Interviewer: The target is a bacterial HicB family protein.

Target sequence: MSYLKYKGYLGTIEPDLETGELFGKLAFIRDLITYEAETLKALEKAFQESVDGYLESCAELGKSPDQPFKGTFNVRISPELHRKAVLASSNSLNAFVSDAIQEKLMRLGA

Starting nanobody, numbered sequentially rather than by an antibody scheme: QVQLVESGGGLVQAEGSLRLSCLVSGDYSRYGTGGWYRQAPGKQREFVARINFNGGTSYADSVRGRFTISKDNSKKTLYLQMGSLQPEDTAVYYCRLLSYTIYWGQGTQVTVSS

In silico complex, binder last:
């Protein structure tokens, strides 16, 4: 999955088959910010302008902008894995999980 | 759920004016992209105007300087002010909202007589 990237935000790229245009939205945040354009080059510009406009709008309203990947997320795992992870943690469960994710990503070449 | 209902179409003499309205019902995001498209008989639907959430606008070359897109977030309404209308502007005009997904209205007929 390819994303547009700008100032820490990710943007989707989707075709509109009815109009022949391209569109997208800022991904992995709750606020819904969209953009569209006729070409990929124009879409990238529209995406960057949308990020800048979103940040400006938030500042004017005194609102903290939503950000993707805050480092906090919920998962469900088996009780057995939960128990083993807690017992194996030497300094913190957060650190253990972070290390495990990093190791998995390294194995996938990420 | 989002629904779009256009109004304000009709028959008008050449060089006349009309104002189209598009009422958005349901969940409305102020960060969405609004637009107007039109389709004349036997032709493909074409872009007319777009307004992004921060108020920036774009227009098709054929309507630039004659048409103005605007919005009122408090009324959840998109507008298209059409001036200096010509017979070539005759079409069904569709409101479009790019929000959670792409939403289209059912269209309103605009007929410009010479």
């Amino acid at each position: 999955m390819s994303y547009l990237k700008y100032k820490g935000y990710l943007g989707t790229i989707e075709p509109d088959l009815e109009t022949g245009e391209l569109f997208g939205k800022l991904a992995f945040i709750r606020d819904l910010i969209t953009y569209e354009a006729e070409t990929l080059k124009a879409l990238e510009k529209a995406f960057q302008e949308s990020v800048d406009g979103y940040l400006e709008s938030c500042a004017e309203l005194g609102k903290s902008p939503d950000q993707p990947f805050k480092g906090t997320f919920n998962v469900r795992i088996s009780p057995e894995l939960h128990r083993k992870a807690v017992l194996a943690s030497s300094n913190s469960l957060n650190a253990f999980v972070s290390d495990a994710i990093q190791e998995k990503l390294m194995r996938l070449g990420a | 759920q989002v629904q779009l209902v256009e109004s304000g179409g009709g028959l008008v003499q050449a060089e006349g004016s009309l104002r189209l309205s598009c009422l958005v019902s349901g969940d409305y995001s102020r960060y969405g992209t609004g637009g107007w498209y039109r389709q004349a008989p036997g032709k493909q639907r074409e872009f007319v105007a777009r307004i992004n959430f921060n108020g920036g606008t774009s227009y098709a070359d054929s309507v630039r300087g004659r048409f103005t897109i605007s919005k009122d977030n408090s009324k959840k309404t998109l507008y298209l002010q059409m001036g200096s209308l010509q017979p070539e502007d005759t079409a069904v005009y569709y409101c479009r909202l790019l929000s959670y997904t792409i939403y289209w209205g059912q269209g309103t007929q605009v007929t410009v007589s010479s």

All structures and outcomes here are computed predictions, untested by experiment.

Is predicted binding lost by changing the binder's tyrosine 100 to arginine?

Designer: No, it's about the same. This CDR3 tyrosine rests against the target's Leu32, which arginine only grazes, so that contact seems dispensable. With no gain, the starting design remains the running best.

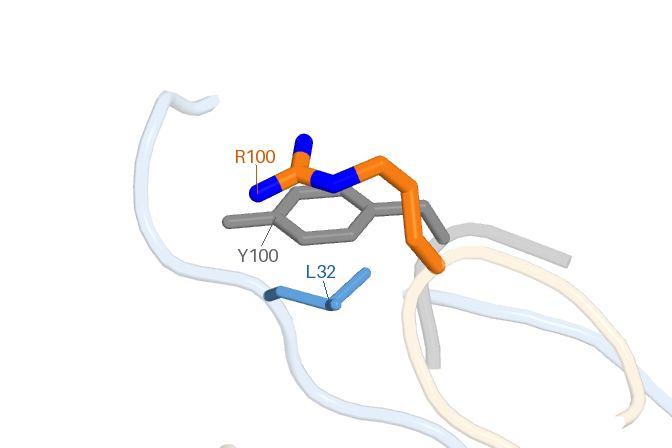
Tyrosine 100 to arginine beside Leu32, with the old side chain gray, the new one orange and target residues blue. Dashes in these pictures mark polar contacts in a single prediction; some don't hold up in repeat predictions, and the text doesn't count them.

Interviewer: Can you tell me whether isoleucine 102 to threonine damages the interface?

Designer: Yes, predicted binding suffers. Ile102, in CDR3, lies against the target's Asp16 and Phe23. A smaller, polar threonine may cover that aromatic ring poorly, but its modelled placement is too uncertain to say. Isoleucine stays.

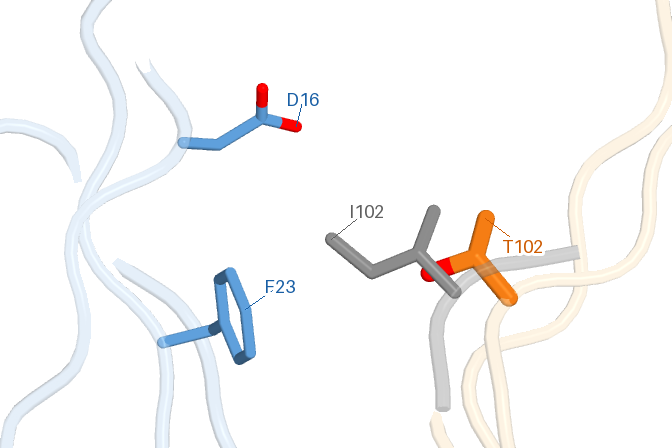
Isoleucine 102 to threonine, with target Asp16 and Phe23.

Interviewer: Any binding penalty from threonine 33 to valine?

Designer: None; it's a predicted bonus, and the new running best. In CDR1, Thr33 hydrogen-bonds to the target's Thr34 and touches Glu36. Valine keeps only the bond made through its own backbone, but sits against Thr34, Tyr35 and Glu36. Elsewhere, the binder's Trp104 loses a hydrogen bond to target Glu18. Nonpolar contact with this strand seems worth more than the hydroxyl's bonds.

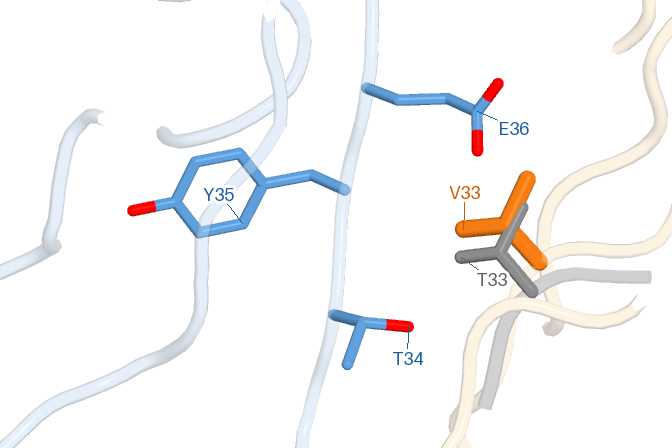
Threonine 33 to valine, with target Thr34, Tyr35 and Glu36.

Interviewer: Would asparagine 54 to leucine count as affinity-maturing?

Designer: Yes, modelled affinity improves, and leucine is carried forward. This CDR2 asparagine only skims the target's Gly53 and Glu56, whereas leucine settles onto Gly53. Glycine leaves an open patch on the helix, which a hydrophobic side chain can plausibly cover.

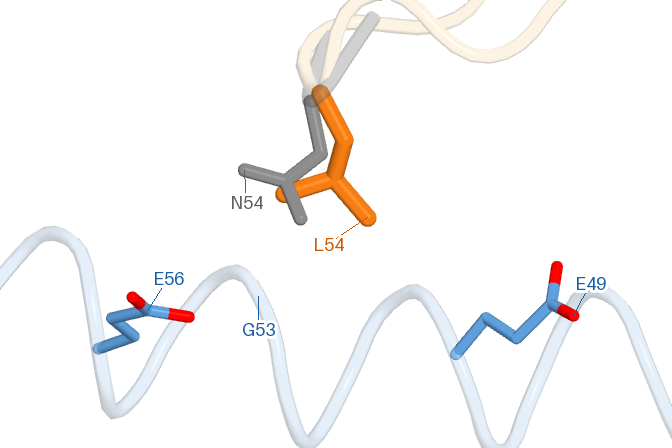
Asparagine 54 to leucine, with target Glu49, Gly53 and Glu56.

Interviewer: Is binding lost with tyrosine 31 to tryptophan?

Designer: Yes, predicted binding declines sharply, so tyrosine stays. In CDR1 it nestles against the target's Ile33 and Tyr54 and hydrogen-bonds to Ser57. Tryptophan keeps the backbone pairing with target Thr34 and reaches Leu32, but touches Ser57 without bonding. The binder's Ser29 also stops leaning on Leu32, suggesting that the larger ring disturbs the loop.

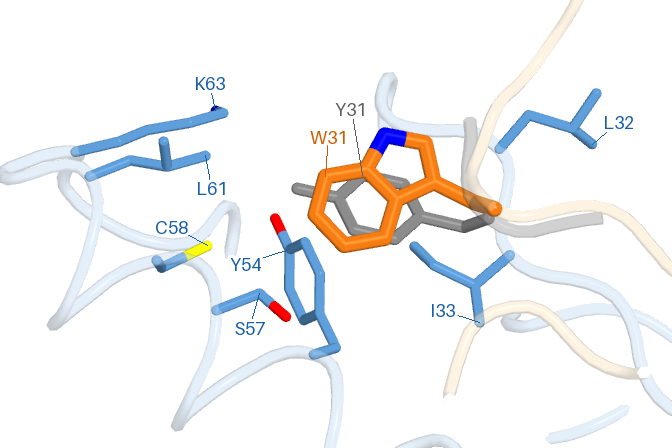
Tyrosine 31 to tryptophan, with target Leu32, Ile33, Tyr54 and Ser57.

Interviewer: Does leucine 98 to tyrosine harm the interface?

Designer: Yes, binding is expected to suffer badly, and we keep leucine. From CDR3 it contacts the target's Phe23, Thr34 and Glu36, with its backbone bonded to Thr34. Tyrosine retains all that and adds Gly24, so the contacts don't explain the drop. Perhaps the space is too tight for a ring.

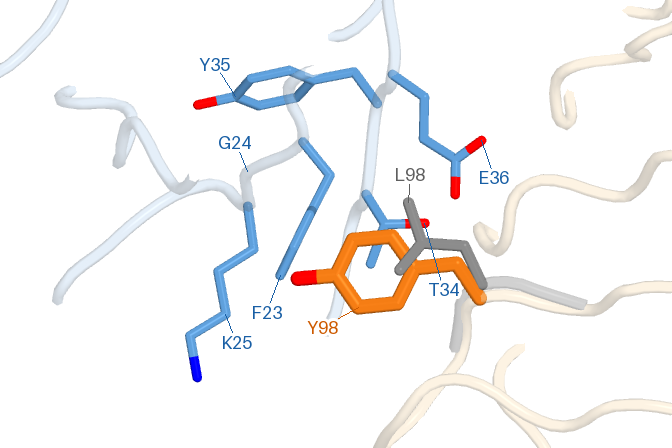
Leucine 98 to tyrosine, with target Phe23, Gly24, Thr34 and Glu36.

Interviewer: Any penalty from leucine 54 to isoleucine together with tyrosine 100 to asparagine?

Designer: None; the prediction improves, and both join the running best. Isoleucine covers the target's Gly53 as leucine does, while asparagine largely gives up tyrosine's contact with Leu32. Elsewhere, the binder's Tyr31 picks up target Asp31, and Ile102 picks up target Asp16. This step alone can't divide the credit between the substitutions.

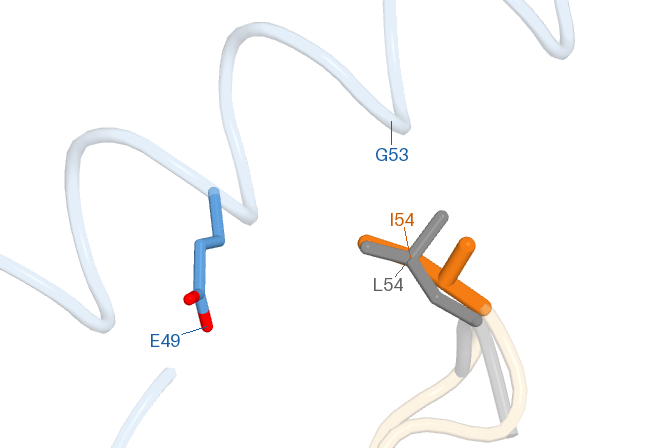
Leucine 54 to isoleucine, with target Glu49 and Gly53.

Interviewer: On this background, would tyrosine 31 to tryptophan mature affinity?

Designer: No, predicted affinity erodes, so tyrosine remains. Tryptophan trades the target's Asp31 for Ser57. The binder's Val33 gains contact with target Thr34, but Ser29 no longer leans on Leu32, and framework Phe47 leaves target Glu38. Tyrosine appears the better fit on both backgrounds.

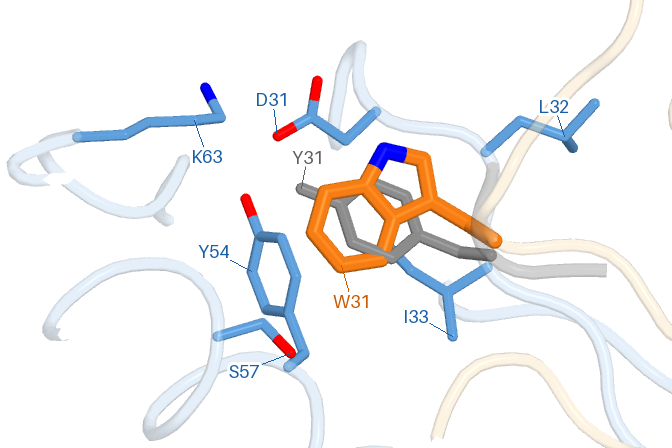
Tyrosine 31 to tryptophan, with target Asp31, Leu32, Ile33, Tyr54 and Ser57.

Interviewer: Is binding lost when tyrosine 31 to tryptophan comes with glycine 32 to asparagine?

Designer: Yes, the computed decline is large, and neither is kept. Tryptophan leaves the target's Leu32 and reaches Lys63. Where glycine only brushes target Thr34, asparagine hydrogen-bonds to Leu32's backbone. The binder's Arg30 and Ile54 gain contacts too, while Ser29 and Phe47 lose some. CDR1 seems to settle differently, and the new contacts don't compensate.

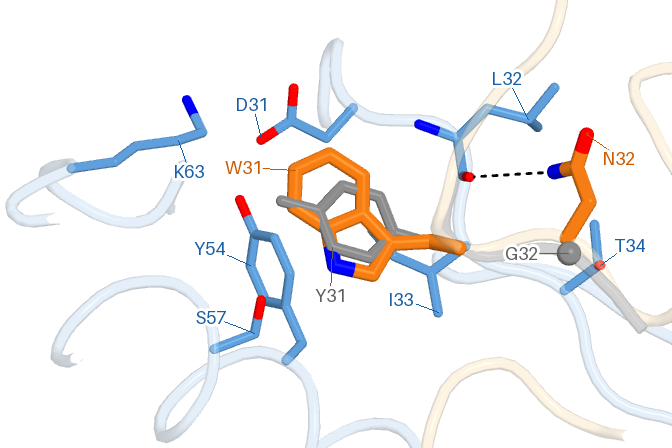
Tyrosine 31 to tryptophan and glycine 32 to asparagine, with target Asp31, Leu32, Thr34 and Lys63.

Interviewer: Can you say whether glycine 32 to asparagine alone damages the interface?

Designer: Yes, predicted binding suffers, so glycine stays. Asparagine merely grazes the target's Leu32 and Thr34. Meanwhile the binder's Tyr31 comes away from target Asp31 and Leu32, and Ser29 stops leaning on Leu32. Glycine may allow a loop shape that positions those neighbours.

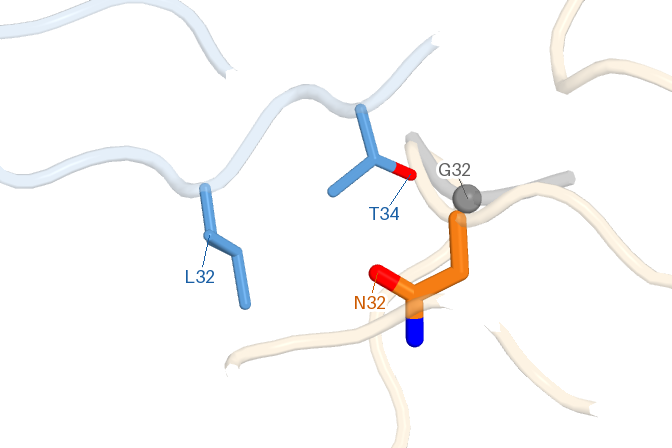
Glycine 32 to asparagine, with target Leu32 and Thr34.

Interviewer: Any binding penalty from serine 58 to arginine?

Designer: Yes, a predicted penalty, and serine is retained. This CDR2 serine has no consistent partner. Arginine forms a salt bridge with the target's Glu38, but the binder's Phe47 loses its contact with that glutamate. An exposed charge pair may not repay what it displaces.

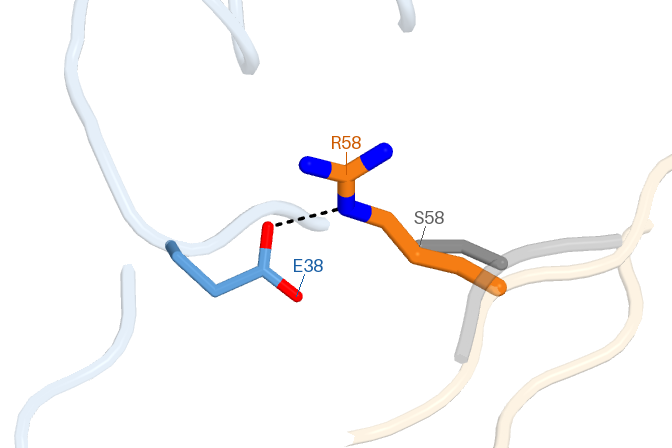
Serine 58 to arginine, with target Glu38.

Interviewer: Would returning isoleucine 54 to leucine be affinity-maturing?

Designer: No, modelled affinity slips, so isoleucine stays. Both cover the target's Gly53, but with leucine the binder's Tyr31 loses target Asp31 and Phe47 loses Glu38. Asn100 is unchanged, so isoleucine itself contributes, perhaps because branching near the backbone seats the loop better.

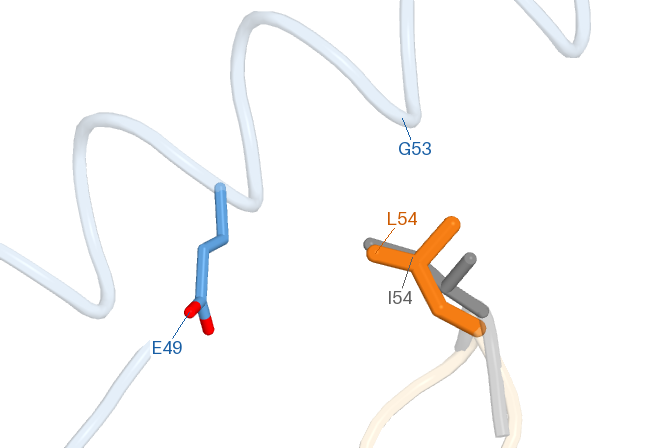
Isoleucine 54 to leucine, with target Glu49 and Gly53.

Interviewer: Is binding lost on taking valine 33 back to threonine?

Designer: Yes, predicted binding falls steeply, and valine is kept. Threonine restores the hydrogen bonds to the target's Thr34 but gives up Tyr35, and the binder's Ser29 and Phe47 lose contacts. The two side chains are similar in shape, so both directions of this swap suggest a preference for a nonpolar group.

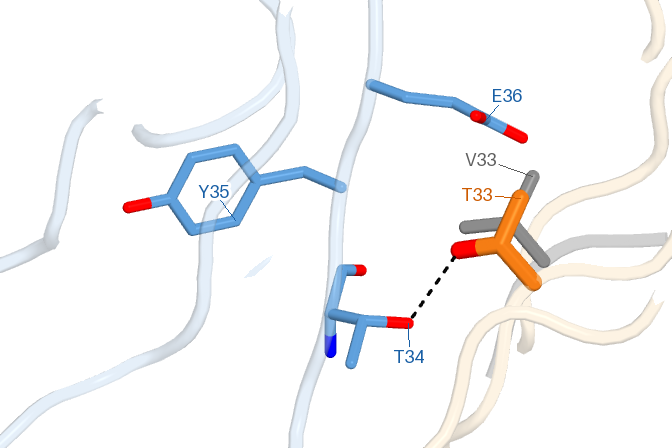
Valine 33 to threonine, with target Thr34, Tyr35 and Glu36.

Interviewer: Does serine 99 to asparagine, with isoleucine 102 to leucine, damage the interface?

Designer: Yes, it's expected to suffer greatly, so both CDR3 substitutions are dropped. Asparagine rests on the target's Leu32, which serine only skims, and leucine keeps isoleucine's partners, Asp16 and Phe23. The binder's Arg96 gains a salt bridge to target Glu21, but Leu98 loses Glu36 and Phe47 loses Glu38. The loop may shift, though neither substitution can be singled out.

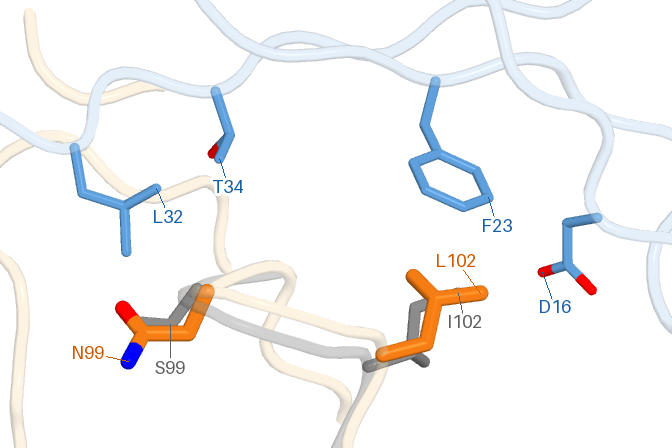
Serine 99 to asparagine and isoleucine 102 to leucine, with target Asp16, Phe23, Leu32 and Thr34.

Interviewer: Any penalty from glycine 32 to arginine?

Designer: Yes, the prediction worsens, and glycine remains. Arginine lies against the target's Leu32, but the binder's Ser29 loses both its contact and its hydrogen bond there, and Tyr31 loses target Asp31. As with asparagine, a side chain here seems to unsettle its neighbours.

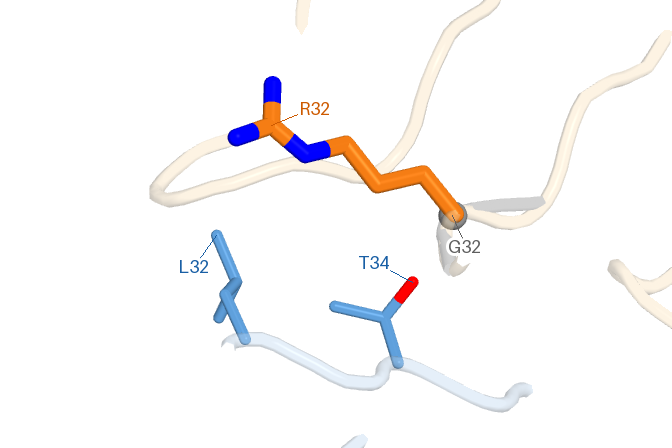
Glycine 32 to arginine, with target Leu32 and Thr34.

Interviewer: Would arginine 30 to serine mature affinity?

Designer: No, predicted affinity weakens, so arginine stays. It only brushes the target's Leu61, and serine finds no lasting partner. The binder's Tyr31 loses target Asp31 and Phe47 loses Glu38, so arginine may support CDR1 indirectly; its own contact explains little.

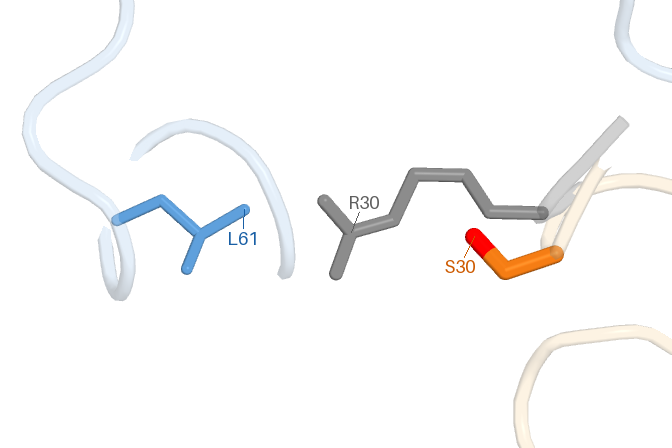
Arginine 30 to serine, with target Leu61.

Interviewer: Which design comes out best overall?

Designer: The one carrying threonine 33 to valine, asparagine 54 to isoleucine and tyrosine 100 to asparagine. It is predicted to bind far better than the start, with a confidently modelled interface.

Final sequence: QVQLVESGGGLVQAEGSLRLSCLVSGDYSRYGVGGWYRQAPGKQREFVARINFIGGTSYADSVRGRFTISKDNSKKTLYLQMGSLQPEDTAVYYCRLLSNTIYWGQGTQVTVSS

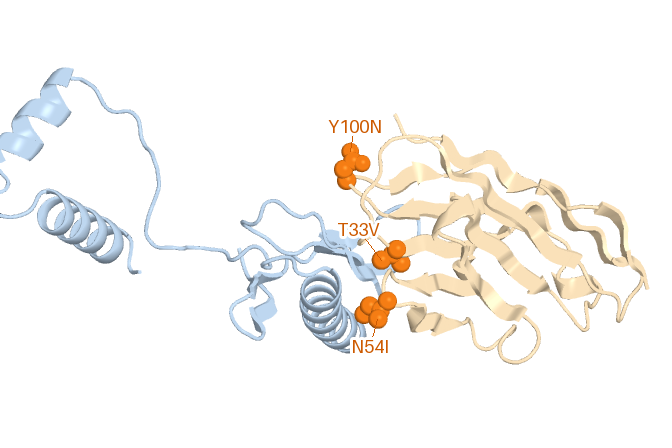
The final complex, with the target pale blue, the binder pale orange and side chains that differ from the start as orange spheres.

Interviewer: What does this target want from a binder?

Designer: The predictions favor close nonpolar contact along its strands and helix. That means the binder's Tyr31 against target Ile33 and Tyr54, paired by backbone with Thr34, and Val33 against target Tyr35 and Glu36. Binder Leu98 and Ile102 cover target Phe23, while Phe53 and Ile54 cover target Gly53.

The modelled interface also matches the target's acidic residues: binder Arg50 meets Glu21, Glu36 and Glu38, Arg96 meets Asp16 and Glu36, and Arg45 meets Glu18. Those arginines, like Phe53, are never varied, so their importance is inferred.

The predictions favor keeping the binder's Gly32 and Arg30, while position 100 needs no aromatic ring. They argue against tryptophan at 31, tyrosine at 98, threonine at 33, arginine at 58 and, less certainly, threonine at 102. Here, a new hydrogen bond or salt bridge seems a poor trade when it disturbs the surrounding fit.